# Fitting a minibinder to a SpoVG family protein

The site on this SpoVG family protein posed a problem of mixed chemistry. Its strands and loops placed leucine, methionine and tyrosine beside arginines and exposed backbone, so a binder had to cover greasy surface without stranding polar groups away from water. All structures and binding effects described here were computed estimates and would need confirming by experiment.

Target sequence: MKIQNLTPAAHPGGGTMTLIATFDLQITGDIRICGMRLLRAPDGRMLTYAPTALGGRRSVTFAPSTAAEITEAAANIYSEHVTANDTTSANAA

Starting minibinder, 65 residues: GKSFREIARYLTEDFKDILREHPHVLEEDVPGIARIFANEAGFSERQFRILARSFLRAFKEVRAQ

Predicted complex (target, then binder):
Amino acid sequence: MKIQNLTPAAHPGGGTMTLIATFDLQITGDIRICGMRLLRAPDGRMLTYAPTALGGRRSVTFAPSTAAEITEAAANIYSEHVTANDTTSANAA
Amino acid sequence: GKSFREIARYLTEDFKDILREHPHVLEEDVPGIARIFANEAGFSERQFRILARSFLRAFKEVRAQ
Repeated sequence: MKIQNLTPAAHPGGGTMTLIATFDLQITGDIRICGMRLLRAPDGRMLTYAPTALGGRRSVTFAPSTAAEITEAAANIYSEHVTANDTTSANAA
Repeated sequence: GKSFREIARYLTEDFKDILREHPHVLEEDVPGIARIFANEAGFSERQFRILARSFLRAFKEVRAQ
């Protein structure tokens, strides 16, 4: 299971959960979920979930422990993208 | 095409699954998540407010279990 194509997103402030990145999830060599979302709460808690087709009923779901693993992996990669760009380190203000 | 109400129902069912996947999601997080869903769906501010109420109801339903 591997995070690919993580793309930081622009997001408004607001003191609520925000979308901070999208990414693809390679489950096996033959199966990839495209368009996973990474969200961050104001206190730093993060979550990730599979995309839903507009009006779609059945999204891909994960056991809670798997969802936590995916979230941690995506968060680590997101942090690397943000840290590598000095302008994003200035966003601490 | 699907109506706003039908799409909102599907999105609310997806949100319930997200809540089950992520026990740490708090009620205060819910309007922000609804905003993200509404933006992706191209919903108006009025539609967002309706969706957010639907998501808050779903949050209470799932967490009351």

The binder met the target with two helices and their connecting loop. Helix 1 ran past the target's Gly55, Thr52, Tyr49 and Phe62, the loop lay against its Leu47 and Arg45, and helix 2 reached its Met17, Leu19, Leu39 and Arg37. Each trial made substitutions in the best design so far, called the parent.

## Trial 1: E21L and E28D

The predicted verdict on E21L with E28D was an impaired binder. The parent's Glu21 had touched target Thr61 and Phe62 and hydrogen-bonded to the Phe62 backbone, while its Glu28 sat near the like-charged target Asp43. The variant could not be placed reliably. Leucine cannot make that hydrogen bond, a plausible cost, although neither substitution was tested alone.

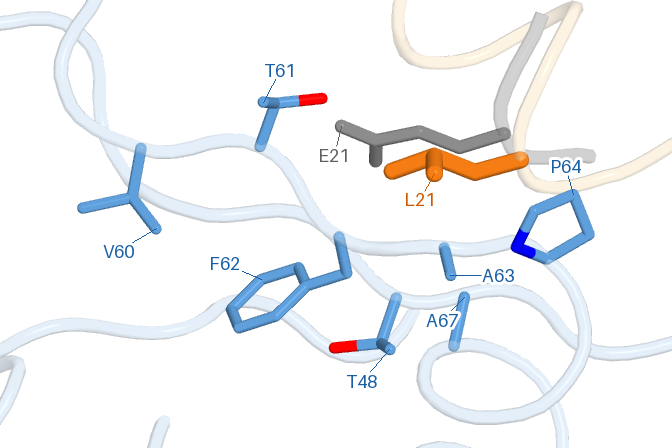
E21L beside target Thr61, Phe62 and Pro64, with the old side chain gray, the new one orange and target residues blue. Throughout, dashed lines are the polar contacts of just the one model drawn; the description keeps to bonds found in a majority of the models.

## Trial 2: D14N

The binder bearing D14N was predicted to stick far better than the parent, and the substitution was carried forward. On helix 1, Asp14 had hydrogen-bonded to target Thr52, whereas Asn14 lay against target Arg58. A neutral amide may be cheaper to bury than a carboxylate, but the contacts alone did not explain so large a gain.

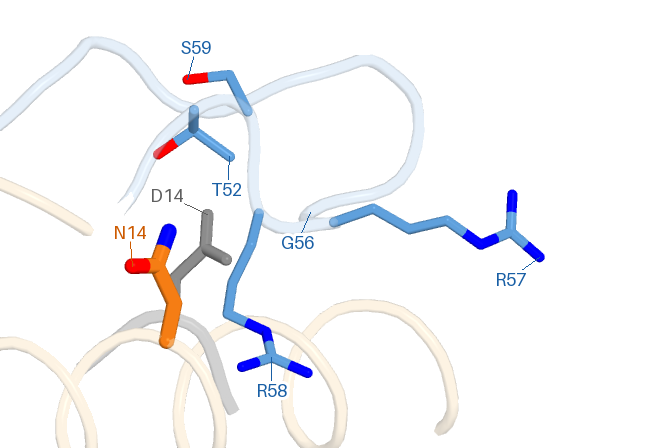
D14N with target Thr52, Gly56 and Arg58.

## Trial 3: I7Y and I36Y

With I7Y and I36Y, the modelled grip was far worse. The binder's Ile7 had rested on target Gly55, and its Ile36 had nestled among target Thr18, Leu19 and Leu39. No trustworthy complex emerged for the variant. Tyrosine may have been too bulky or polar at either spot.

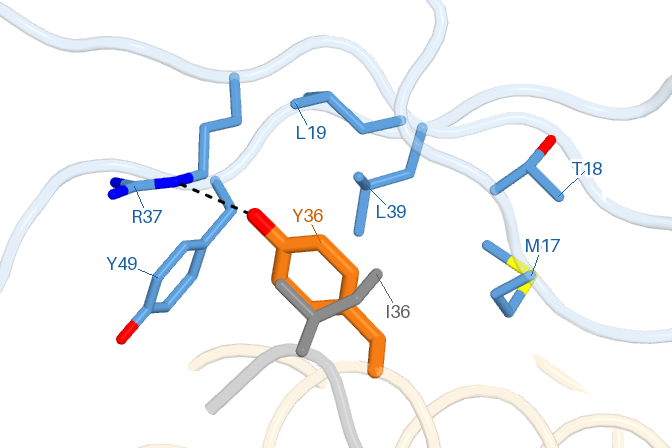
I36Y with target Thr18, Leu19 and Leu39.

## Trial 4: H22N and I33M

After H22N and I33M, the binder was expected to hold on more tightly, and it became the parent. In its loop, Asn22 kept the histidine's contact with target Leu47 but gave up Ala67 and Thr48, including a hydrogen bond to the latter's backbone. On helix 2, Ile33 had reached only target Met17, while Met33 also reached Leu39 and Leu47. The longer, flexible side chain plausibly filled this hydrophobic patch better, though the gain belonged to the pair.

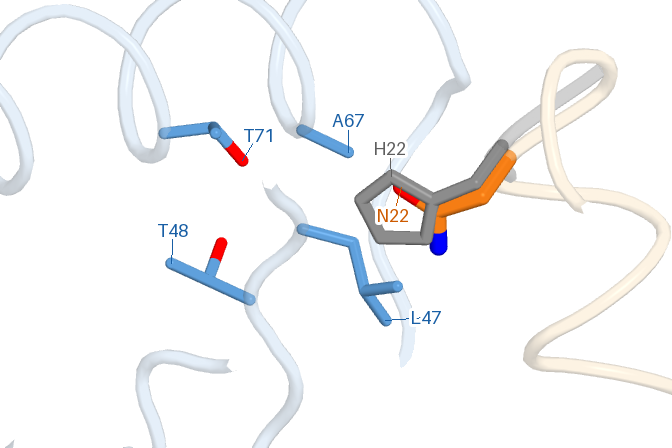
H22N with target Leu47, Thr48 and Ala67.

## Trial 5: L11S and G32L

Against the parent, the variant with L11S and G32L lost heavily on predicted affinity. The binder's Ser11 only grazed target Gly56, where leucine had rested. Its Leu32 met target Met17 and Pro42, where glycine had made little contact, but neighbouring Met33 lost target Leu39. Either poorer packing on helix 1 or crowding on helix 2 could have been responsible.

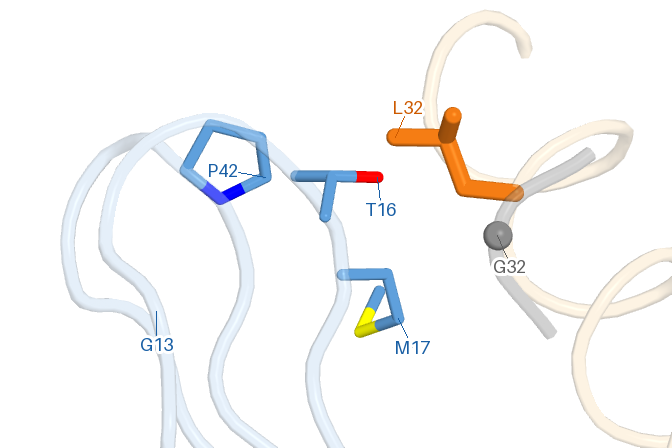
G32L with target Thr16, Met17 and Pro42.

## Trial 6: Y10E and L11Y

Y10E and L11Y left computed binding essentially unaffected, and the parent stayed. The binder's Glu10 kept target Gly56 but lost the tyrosine's packing and hydrogen bond with Arg57. Its Tyr11 extended beyond target Gly56 to Thr52 and Gly55, while its Ile7 came off Gly55. Gains and losses may have cancelled.

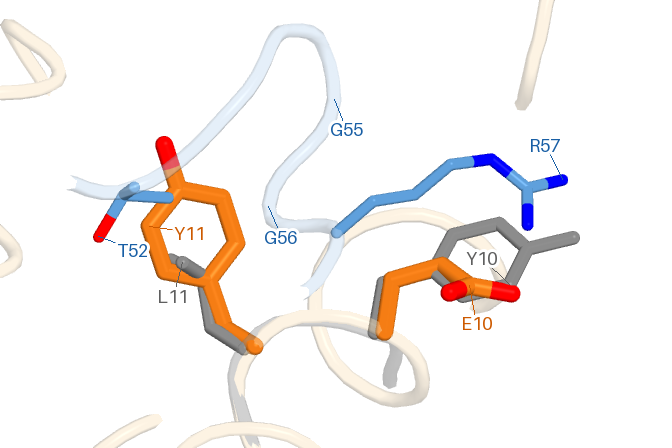
Y10E and L11Y with target Thr52, Gly55, Gly56 and Arg57.

## Trial 7: I18V

I18V gave an equivalent binder in the prediction and was not kept. Valine on helix 1 leaned on target Tyr49 just as isoleucine had, and binder Asn22 gained a hydrogen bond to the target's Thr48 backbone. The aromatic ring apparently tolerated a slightly smaller aliphatic partner.

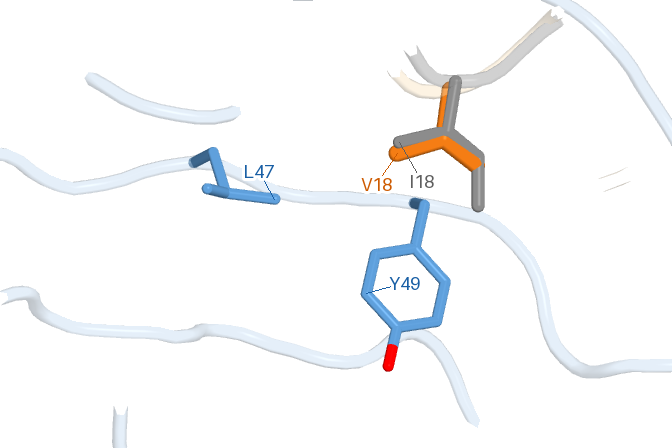
I18V with target Leu47 and Tyr49.

## Trial 8: E21L and D29Q

The binder bearing E21L and D29Q was predicted to stick far worse than the parent. Its bound arrangement was uncertain, so only the old contacts offered clues. Binder Glu21 had bonded to the target's Phe62 backbone, while Asp29 had touched target Thr16 and Met17 and formed a salt bridge with Arg45. Removing both carboxylates probably sacrificed two polar anchors at once.

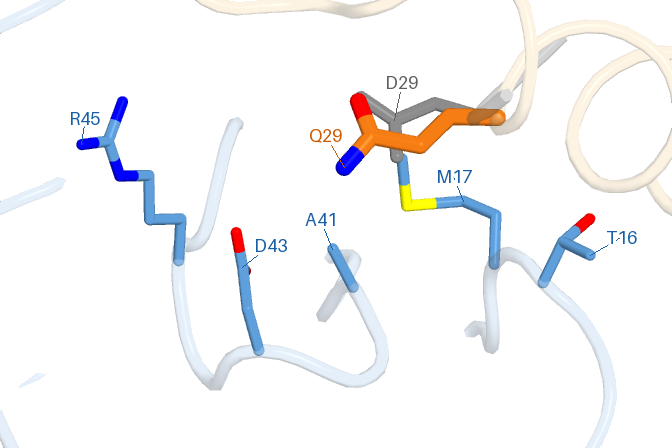
D29Q with target Thr16, Met17 and Arg45.

## Trial 9: L11N and V30A

With L11N and V30A, the binder gripped far worse in the model. Its Leu11 had covered target Gly56 and its Val30 had brushed target Thr16, but neither replacement kept a lasting contact. New contacts elsewhere, with target Thr52, Pro64 and Tyr49, did not compensate. A small polar residue at binder position 11 again accompanied a large loss, although either substitution might also have loosened the binder's own fold.

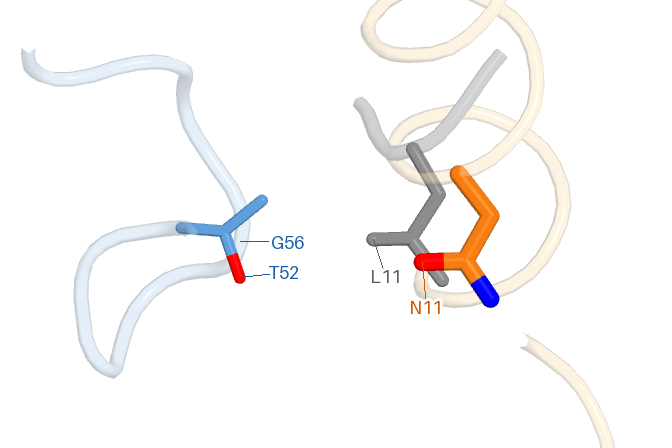
L11N with target Thr52 and Gly56.

## Trial 10: R35E

After R35E, the binder was expected to hold on more loosely than the parent. Neither arginine nor glutamate at this helix 2 position touched the target consistently, so contacts did not explain the loss. Reversing the charge might have altered helix stability or longer-range electrostatics.

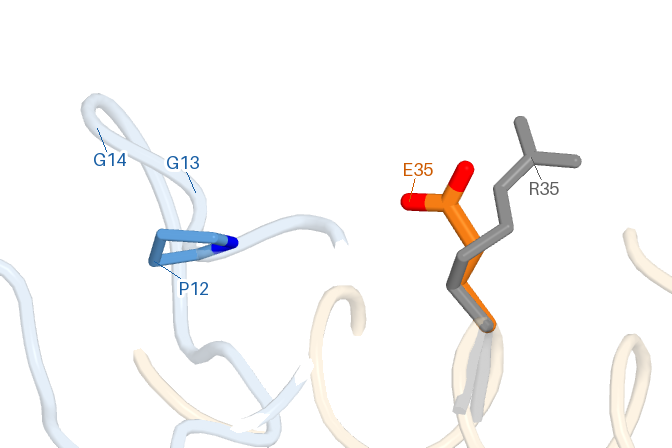
R35E with target Pro12, Gly13 and Gly14.

## Trial 11: L26M and E40F

The variant with L26M and E40F lost to the parent by a wide margin on predicted affinity. In the binder's loop, Met26 lay against target Arg45 as leucine had. On helix 2, Phe40 still touched target Arg37 but could not reproduce the glutamate's salt bridge, which seemed the likelier cost. Binder Glu28 no longer sat close to target Asp43, but any relief from repulsion was insufficient.

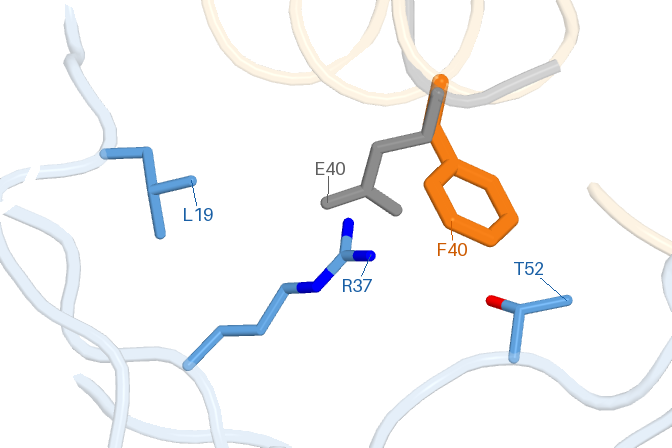
E40F with target Leu19, Arg37 and Thr52.

## Trial 12: G1S and Y10N

G1S and Y10N together enhanced computed binding, and both were carried forward. Binder residue 1 made no lasting contact before or after. Asn10 stayed against target Gly56 and Arg57, exchanging the tyrosine's hydrogen bond to Arg57 for one to the Gly55 backbone, and binder Val25 gained contact with target Leu47. A short amide may suit the accessible backbone of these glycines, although Y10N was not tested alone.

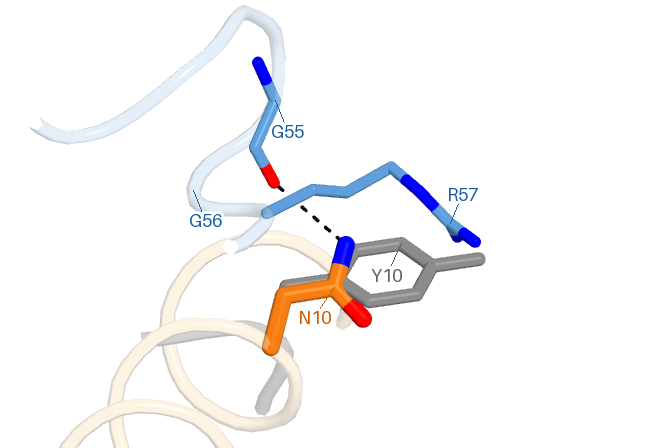
Y10N with target Gly55, Gly56 and Arg57.

## Trial 13: N14Y and D29F

The predicted verdict on N14Y with D29F was a severely impaired binder. Its Tyr14 kept target Arg58, added Tyr49, Thr52 and Thr61, and hydrogen-bonded to the Ala50 backbone. Its Phe29 spread over target Met17, Ala41, Pro42 and Asp43 but forfeited the Arg45 salt bridge. Elsewhere in the binder, Met33 picked up target Leu47, while Asp17, Val25 and Leu26 lost contacts. The added aromatic surface apparently could not repay what it disrupted.

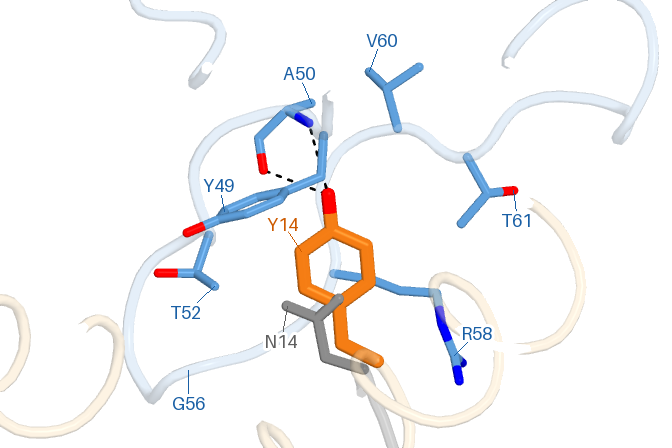
N14Y with target Tyr49, Ala50, Thr52, Arg58 and Thr61.

## Trial 14: E40K

The binder bearing E40K was predicted to stick far worse than the parent. Its Glu40 had paired with target Arg37, and the lysine variant found no dependable placement. This single substitution showed that the position mattered, most likely because an attraction became a repulsion.

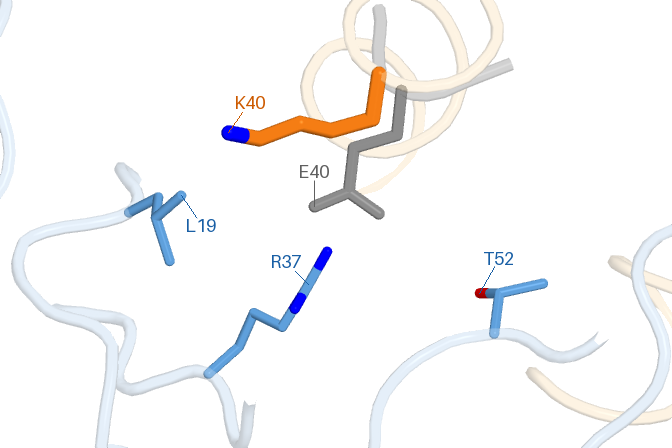
E40K overlaid on the parent's pose, with target Leu19, Arg37 and Thr52.

## Trial 15: L11M and H24L

With L11M and H24L, the modelled grip was about the same, and the parent was retained. The binder's Met11 stayed on target Gly56 and added a hydrogen bond between their backbones. Its Leu24 kept a main-chain hydrogen bond to target Arg45 but lost the histidine's packing there and its bond to the target's Met46 backbone. Binder Val25 also left target Leu47. These changes may have balanced, or each may have mattered little.

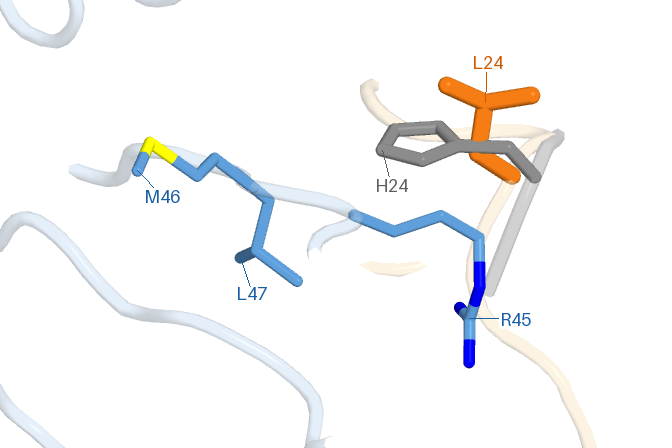
H24L with target Arg45, Met46 and Leu47.

## Trial 16: I18L and E40Q

I18L and E40Q sharply diminished computed binding. The binder's Leu18 kept target Tyr49 and added Leu47, which also gained contact with binder Met33 and lost it with Val25. Gln40 touched target Arg37 without a salt bridge. Since glutamine nearly matches glutamate in shape, the missing charge was the likeliest cause, consistent with the phenylalanine and lysine variants.

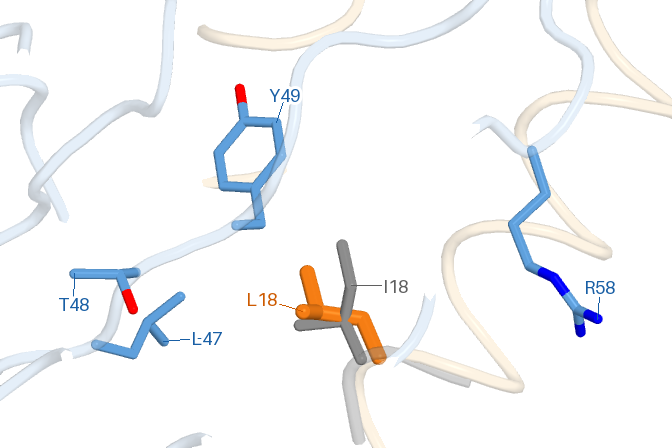
I18L with target Leu47, Thr48 and Tyr49.

## What the target wanted from a binder

The best design came from trial 12 and carried G1S, Y10N, D14N, H22N and I33M. It was predicted to bind far better than the starting design, with a confidently modelled interface.

Final sequence: SKSFREIARNLTENFKDILRENPHVLEEDVPGMARIFANEAGFSERQFRILARSFLRAFKEVRAQ

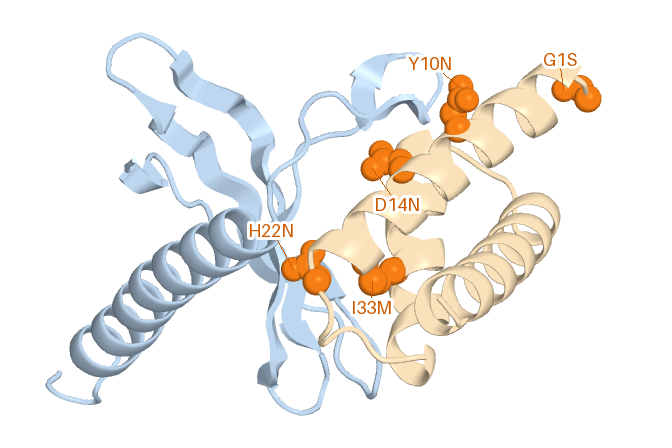
The whole final complex, with the target pale blue, the binder pale orange and side chains that differ from the start as orange spheres.

The predictions favored a hydrophobic centre held by specific polar partners. Binder Glu40, opposite target Arg37, had the strongest case for needing an acid. Binder Asp29 against target Arg45, and Glu21 against the target's Phe62 backbone, also looked worth keeping, though only paired substitutions tested them. In the centre, binder Met33 and Ile36 covered the target's Met17, Leu19 and Leu39, while binder Phe37 and an isoleucine or valine at position 18 met target Tyr49.

Beside the target's Gly55 to Arg58 stretch, the predictions favored small neutral amides, clearly at binder position 14 and probably at 10. Binder position 11 appeared to need a sizeable hydrophobic residue, with leucine, methionine and tyrosine all accommodated. The models argued against removing the anchoring acids or reversing the charge of binder Arg35. More tentatively, they disfavored small polar residues at binder position 11 and added bulk at 14, 29, 32, 7 or 36, even where a larger side chain touched more of the target.